User: What is the target?

Expert: It is a Bacteroidota protein containing a HicB-like antitoxin domain, of the kind found in toxin-antitoxin systems. The site is mainly a helical surface, with a strand and loop alongside.

User: Here is the target sequence: MTITAIIEQGEDGWLVGQLKEFPAVIDQGKTVEELKQNLLAGLQFYLEVQADLTTQEYAGRTYTQESLVA

And the starting nanobody, numbered sequentially along its chain: QVKLEESGGGLVQAGGSLRLSCAASGRTFSDLNMGWFRQTPGKERELVAAIMRVPYTTHYADSVKGRFTISRDNAKSTVYLQMNSLKPEDTAVYYCAAVGVKDYRRYWGPGTQVTVSS

Predicted starting complex, target first:
Amino acid sequence: MTITAIIEQGEDGWLVGQLKEFPAVIDQGKTVEELKQNLLAGLQFYLEVQADLTTQEYAGRTYTQESLVA
Amino acid sequence: QVKLEESGGGLVQAGGSLRLSCAASGRTFSDLNMGWFRQTPGKERELVAAIMRVPYTTHYADSVKGRFTISRDNAKSTVYLQMNSLKPEDTAVYYCAAVGVKDYRRYWGPGTQVTVSS
């Protein structure tokens, strides 16, 4: 799976980026490399948050969990 | 390294309010994604609220939406949890958590007890 950053010039030399595949992940940086790093860290954090919230929806229910490996 | 220190916990009657604070030191605060978690005896620690470093996007557990507000003040290196309309089921140890964007290390505070009496 490819994850794509949409990048715009911001103000005062900042770049602003948003993940195309995960629109809730937005960040900024002074270079493309820094912005990409910040976006990937933001994605990881966002996914961990969403995973925790999803698990909470199953509170009090009977379920199992299985890992998917590509 | 990041050091996190929670404050503002205590005993409060149902329907009341508390504001938790978590002061961070040891690293540039604006590089941290932050969250509040809670844990009751016999249960796993669960997310309560999260706030992204930029653009301060927030996420909440359904059980607290409309009652709790997470916020951050980068000038004071502090994240807050405003807890309103408190219920006995909100009773837990509340932990502050931070994740650094550059090294992706997770840091936890020691926790603060919140007790809501009926």

How do they meet?

Expert: The structures and outcomes here are all computed, not measured. The nanobody's CDR loops and part of its framework cover the target's helical stretch from Asn38 to Glu57, with several side chains gathered around target Phe45. CDR2 also reaches the strand holding target Ile26, Asp27 and Gln28. Each step mutates the parent, meaning the best design so far.

User: Is the M52F variant better, worse or tied?

Expert: Better, by prediction. Binder Met52 in CDR2 lies against target Gly42 and Phe45. Phenylalanine keeps those contacts and also reaches Tyr46. Glycine leaves room on the helix surface, and a flat ring probably suits that space between aromatic neighbours. M52F is carried forward.

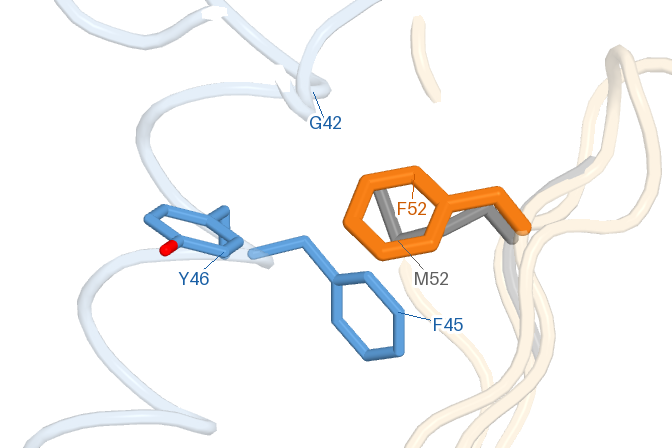
M52F beside target Gly42, Phe45 and Tyr46, with the old side chain gray, the new one orange and target residues blue. Throughout, dashed lines are the polar contacts of just the one model drawn; a bond that most other predictions lack is treated as absent in the text.

User: If we introduce R53K, should we expect improvement?

Expert: No, expect a decline. Binder Arg53 in CDR2 forms a salt bridge with target Asp27. Lysine keeps the bridge and rests against that residue, so the contacts do not explain the loss. Arginine's broader charged group may fit better. Arg53 stays.

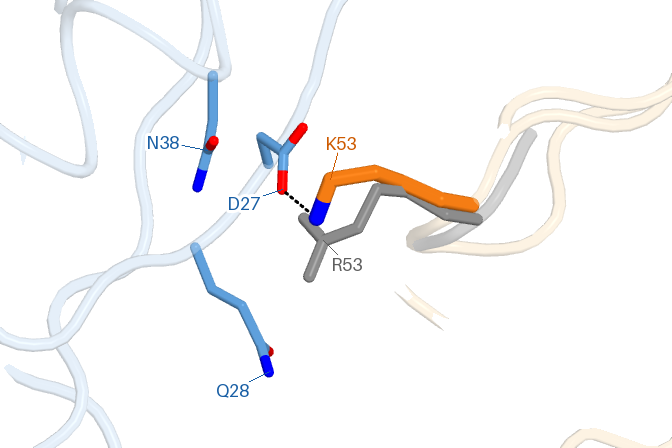
R53K with target Asp27, Gln28 and Asn38.

User: Which binds more tightly, the parent or a variant with R53L, H59S, G100Y and Y104F?

Expert: The parent, by a large predicted margin, and the variant has no reliable docked position. In the parent, Arg53 pairs with target Asp27, His59 touches target Tyr46 and Val49, and Tyr104 touches target Ala41 and Gln44. Gly100 makes no lasting contact. Losing a charge, shrinking a side chain, adding bulk to CDR3 or removing a hydroxyl could each contribute.

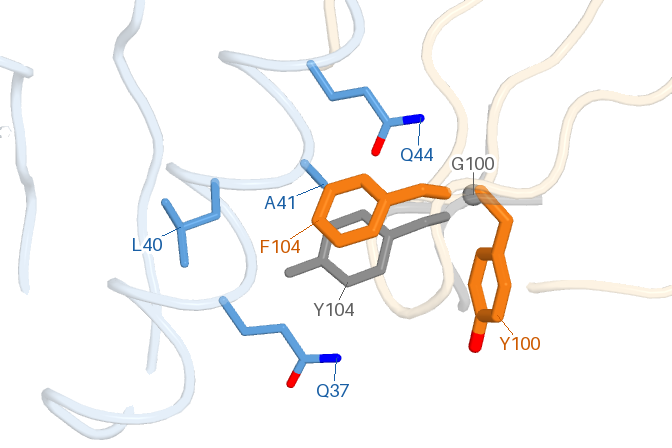
Y104F and G100Y laid onto the parent's pose, with target Gln37, Leu40, Ala41 and Gln44.

User: Should A50F be considered a downgrade?

Expert: Yes, a large predicted downgrade. Binder Ala50 in CDR2 sits against target Phe45 and Val49, and with phenylalanine there the complex cannot be placed with confidence. The likely reason is that a methyl group already fills the space and a ring crowds it. Ala50 stays.

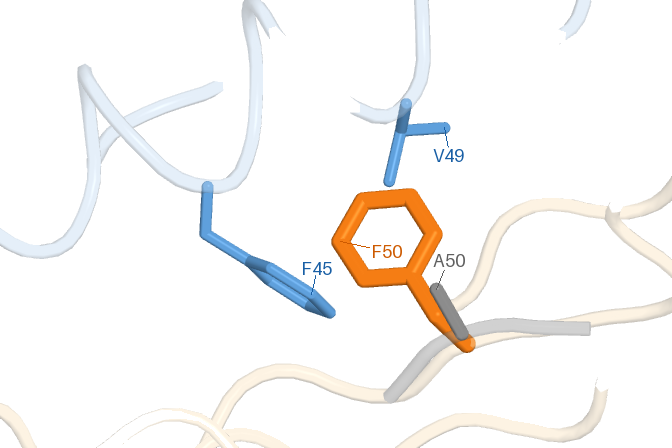
A50F with target Phe45 and Val49.

User: Is P55V with Y104F affinity-enhancing, affinity-reducing or neutral?

Expert: Affinity-reducing, as modelled. Binder Val55 touches target Ile26 as the proline does, and Phe104 keeps the tyrosine's contacts with target Ala41 and Gln44. Binder Val54 even gains contact with target Asp27. None of this accounts for the decline, and neither mutation is kept.

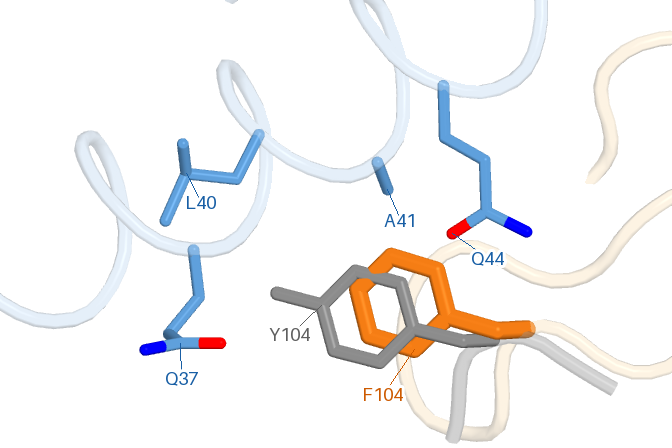
Y104F with target Gln37, Leu40, Ala41 and Gln44.

User: Are F52V, P55F, V99I and R106K together a gain or a loss?

Expert: A predicted loss, with no dependable pose. The mutations shrink the ring beside target Gly42, Phe45 and Tyr46, enlarge the residues touching target Ile26 and Phe45, and replace the arginine paired with target Glu48. Their effects cannot be separated, and the parent stands.

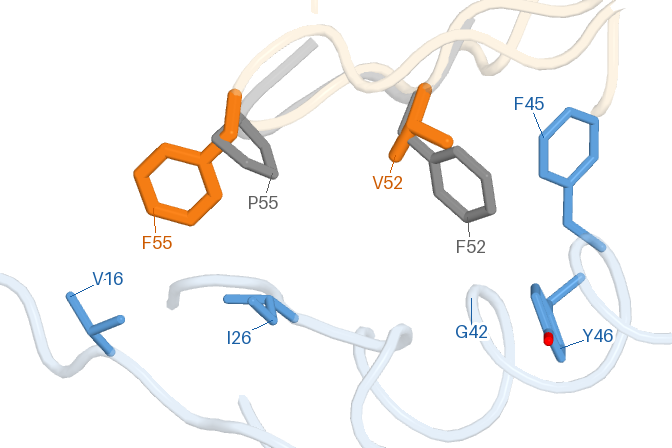
F52V and P55F with target Val16, Ile26, Gly42, Phe45 and Tyr46.

User: How would you label F52I, P55T, G100S and Y104W combined: better, worse or tied?

Expert: Worse, in the prediction. Binder Ile52 keeps target Phe45 but loses Gly42 and Tyr46. Trp104 touches target Leu40 and Ala41, giving up Gln44. Thr55 still meets target Ile26, Ser100 stays uninvolved, and Val54 picks up target Asp27. Poorer coverage of the helix is a plausible cause, though no mutation is isolated. The set is dropped.

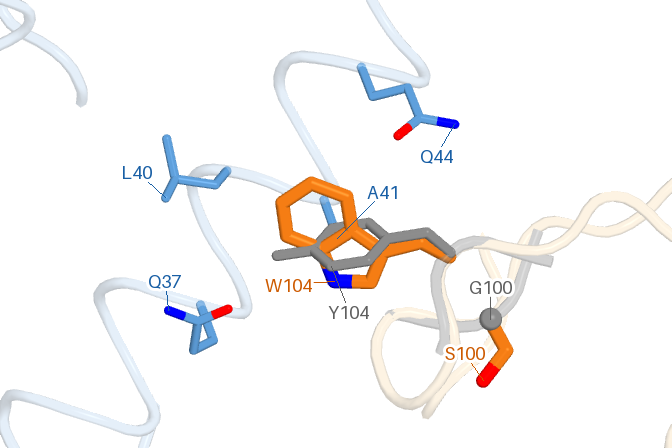
Y104W and G100S with target Gln37, Leu40, Ala41 and Gln44.

User: Should we expect N33D to improve the binder?

Expert: No, expect a steep decline. Binder Asn33 in CDR1 rests on target Phe45, and the aspartate variant yields no trustworthy pose. The side chains are almost the same size, which points to the cost of burying a negative charge against an aromatic ring. It is not kept.

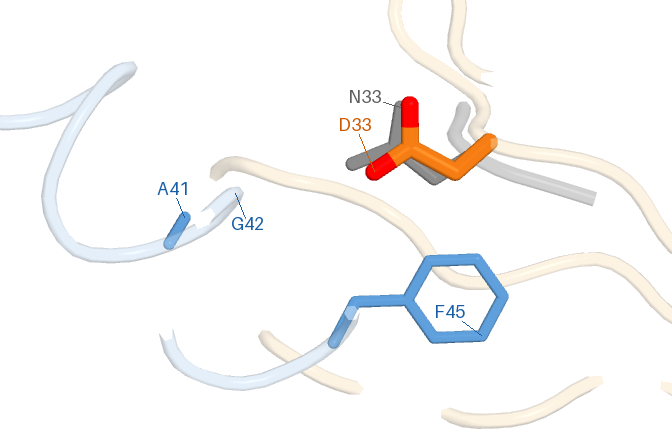
N33D with target Ala41, Gly42 and Phe45.

User: Between the F52D variant and the parent, which holds the target more tightly?

Expert: The parent is predicted to. The binder's new aspartate touches target Phe45 but not Gly42 or Tyr46. Framework Leu47 also loses its backbone hydrogen bond to the target's own Asp52, and binder Asp62 comes near the like-charged target Glu57, although Val54 gains target Asp27. A short, charged side chain seems a poor match for this aromatic patch. Phe52 stays.

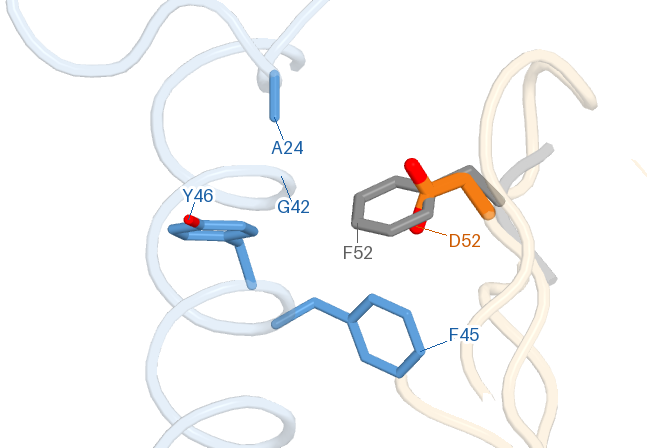
F52D with target Ala24, Gly42, Phe45 and Tyr46.

User: Does N33H count as a downgrade?

Expert: No, it is a predicted upgrade. Binder His33 lies on target Phe45 as asparagine does, but offers a ring that can remain uncharged. The new contacts appear in CDR3, where Tyr104 now packs against target Phe45 and hydrogen-bonds to its backbone and to target Glu48. Histidine may help seat that loop. N33H joins the parent.

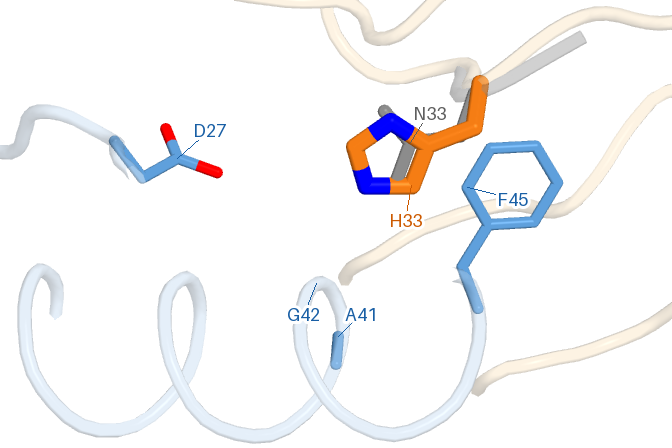
N33H with target Asp27, Ala41, Gly42 and Phe45.

User: How would you categorise the effect of Y104I on affinity?

Expert: It is computed to be affinity-reducing. Binder Tyr104 spans target Ala41, Gln44, Phe45 and Glu48, whereas isoleucine touches only Gln44 and loses the hydrogen bonds. A short, branched side chain apparently cannot replace the ring's reach and polar tip. Tyr104 stays.

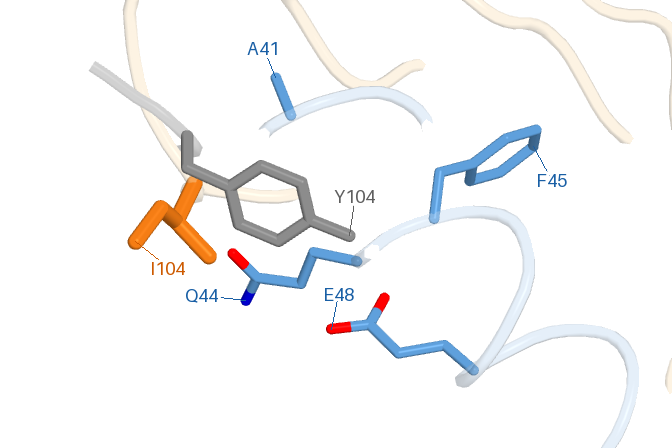
Y104I with target Ala41, Gln44, Phe45 and Glu48.

User: Is F52W with Y104F a gain or a loss for binding?

Expert: A heavy predicted loss, leaving the binding position uncertain. Tryptophan may be too large for the space Phe52 fills by target Gly42, Phe45 and Tyr46, while Phe104 lacks the hydroxyl for bonding near target Glu48. Either or both could be responsible, and neither is kept.

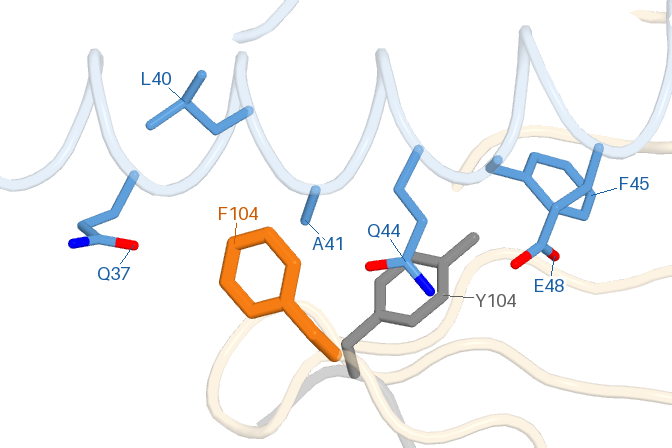
Y104F with target Gln37, Leu40, Ala41, Gln44, Phe45 and Glu48.

User: Does I51L come out better, worse or level?

Expert: Far worse, as predicted. Binder Ile51 only grazes target Phe45, and leucine makes no stable contact. However, binder Phe52 loses target Gly42, and Tyr104 no longer packs against target Glu48. This suggests that Ile51 supports the shape of the binding surface, where even an isomer can disturb things. It stays.

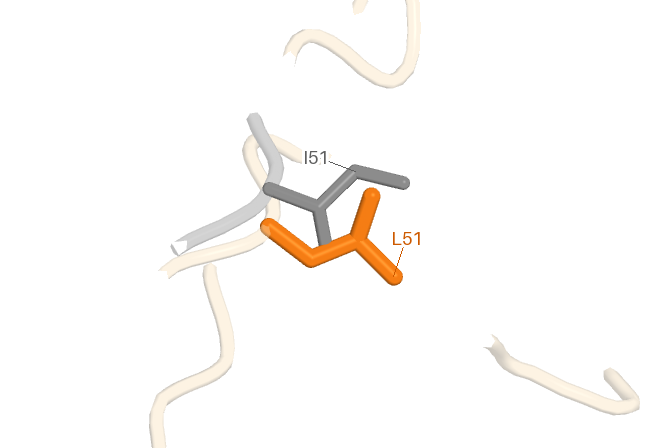
I51L, with no target residue close enough to be drawn.

User: If we introduce F52Y, R53Q, V54I and Y104F, is an improvement expected?

Expert: No, expect a sharp decline, with no convincing pose. The set adds a hydroxyl at the aromatic patch, removes the charge facing target Asp27, enlarges the residue on target Gln28 and takes the hydroxyl from binder Tyr104. The blame cannot be assigned to any one, and the parent is unchanged.

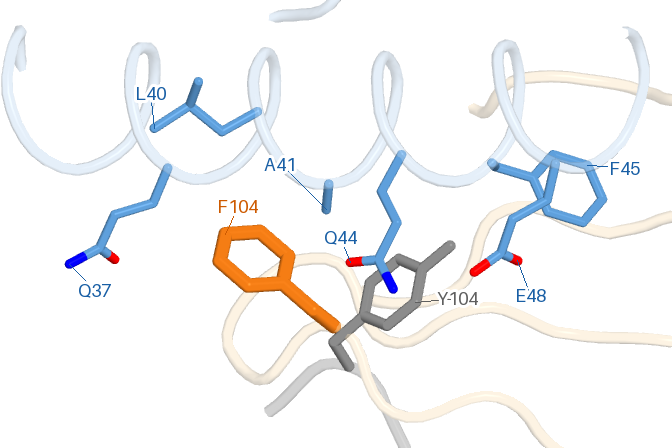
Y104F with target Gln37, Leu40, Ala41, Gln44, Phe45 and Glu48.

User: Compare the parent with a variant carrying T28D, V54L, H59M and K102A. Which binds more tightly?

Expert: The variant, according to the prediction. Binder Met59 keeps histidine's contacts with target Tyr46 and Val49 and extends to Gln50. Leu54 stays on target Gln28, and Thr57 gains a hydrogen bond to the backbone of target Ala24. Binder position 28 remains out of contact. Ala102 gives up the lysine's salt bridge with target Glu34 and a backbone hydrogen bond to target Gln37. Better CDR2 packing may outweigh that, but the credit belongs to the set, and all four are carried forward.

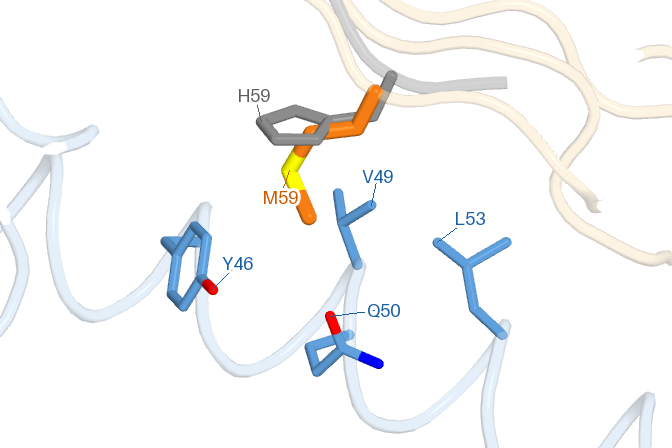
H59M with target Tyr46, Val49, Gln50 and Leu53.

User: Is Y104F on its own a downgrade?

Expert: Yes, a modelled downgrade. Binder Phe104 keeps target Ala41 and Gln44 and gains Leu40, but loses the packing and hydrogen bonds with Phe45 and Glu48. Binder Thr57 also loses its bond to target Ala24. Since only the hydroxyl is removed, it probably holds the ring in place. Tyr104 stays.

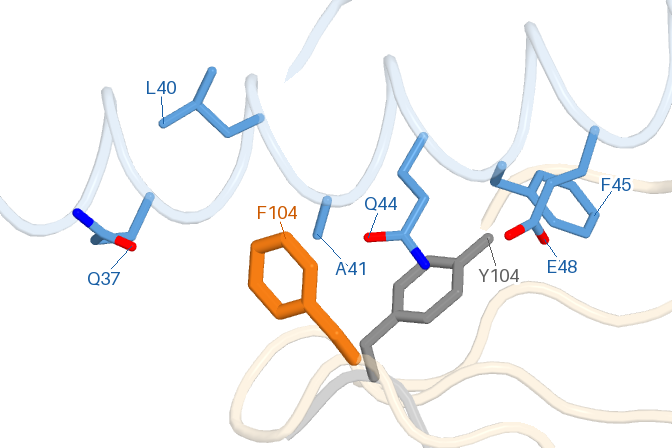
Y104F with target Gln37, Leu40, Ala41, Gln44, Phe45 and Glu48.

User: Does P55G with D103E enhance affinity, reduce it or leave it alone?

Expert: It is predicted to enhance it. Binder Gly55 gives up proline's contact with target Ile26, and position 103 in CDR3 has no steady partner before or after, so the contacts offer no explanation. Glycine might let CDR2 settle more comfortably, but the mutations are not separated. Both enter the parent.

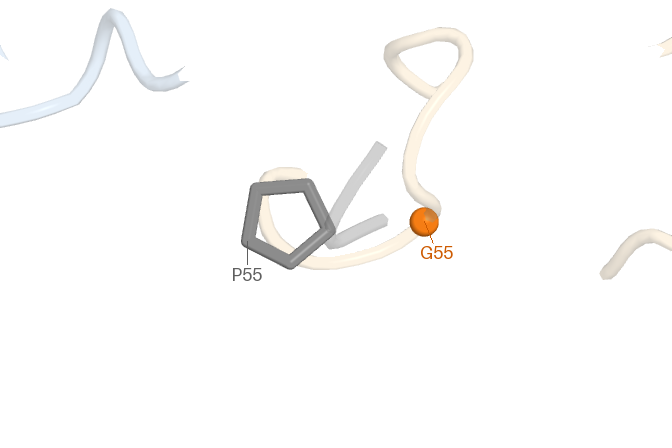
P55G, with the old binder laid onto the new pose and no target residue close enough to be drawn.

User: Is T57I with V99S a gain or a loss?

Expert: A large loss, by prediction. Binder Ile57 touches target Ala24 and Ile26 but lacks threonine's hydrogen bond to the Ala24 backbone. Ser99 still meets target Phe45, with a smaller, more polar side chain than valine. Binder Tyr104 loses its packing and hydrogen bond with target Phe45. New contacts from Val101 to target Asn38 and from Arg106 to target Asp52 apparently do not compensate. Neither mutation is kept.

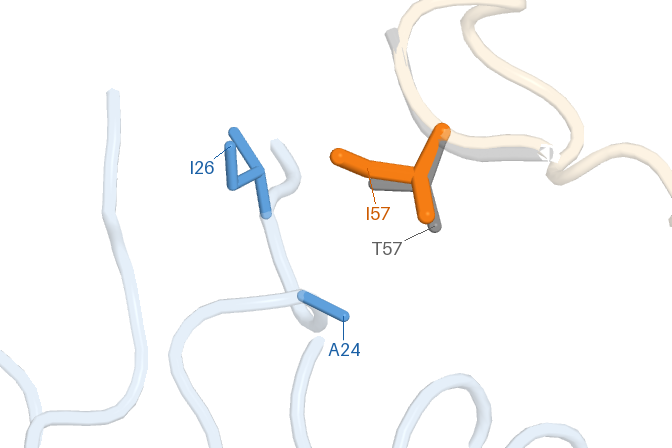
T57I with target Ala24 and Ile26.

User: Which design is best overall?

Expert: The one carrying T28D, N33H, M52F, V54L, P55G, H59M, K102A and D103E. It is predicted to bind far better than the start, with a confidently modelled interface.

Its sequence is: QVKLEESGGGLVQAGGSLRLSCAASGRDFSDLHMGWFRQTPGKERELVAAIFRLGYTTMYADSVKGRFTISRDNAKSTVYLQMNSLKPEDTAVYYCAAVGVAEYRRYWGPGTQVTVSS

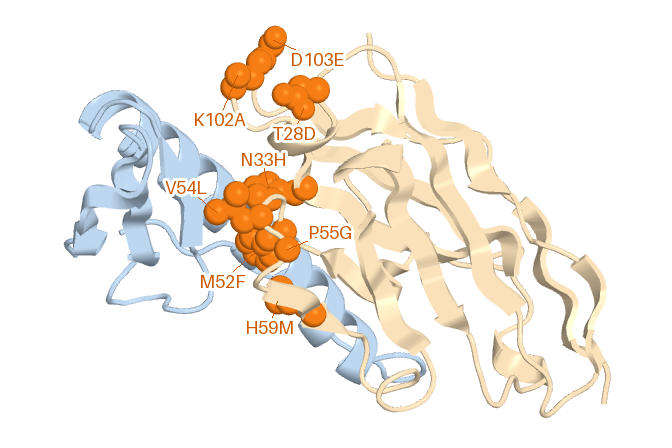
The whole final complex, with the target pale blue, the binder pale orange and side chains that differ from the start as orange spheres.

User: What does this target want from a binder?

Expert: The predictions favor close, uncharged packing around target Phe45, supplied by binder His33, Ala50, Phe52 and Val99. Rings suit positions 33 and 52, while 50 appears to need a small side chain, with Ile51 as support. At 104 they favor tyrosine, whose ring covers the helix and whose hydroxyl allows hydrogen bonding there.

Around that centre, they favor Arg53 over lysine opposite target Asp27. The best design also pairs Arg106 with target Glu48, bonds Thr57 to the target Ala24 backbone, and lays Met59 and framework Leu47 along the helix near target Val49, though none of these is tested alone.

What the predictions disfavor is negative charge at binder positions 33 and 52, a bulky ring at 50, leucine at 51, and replacing Tyr104, even with phenylalanine.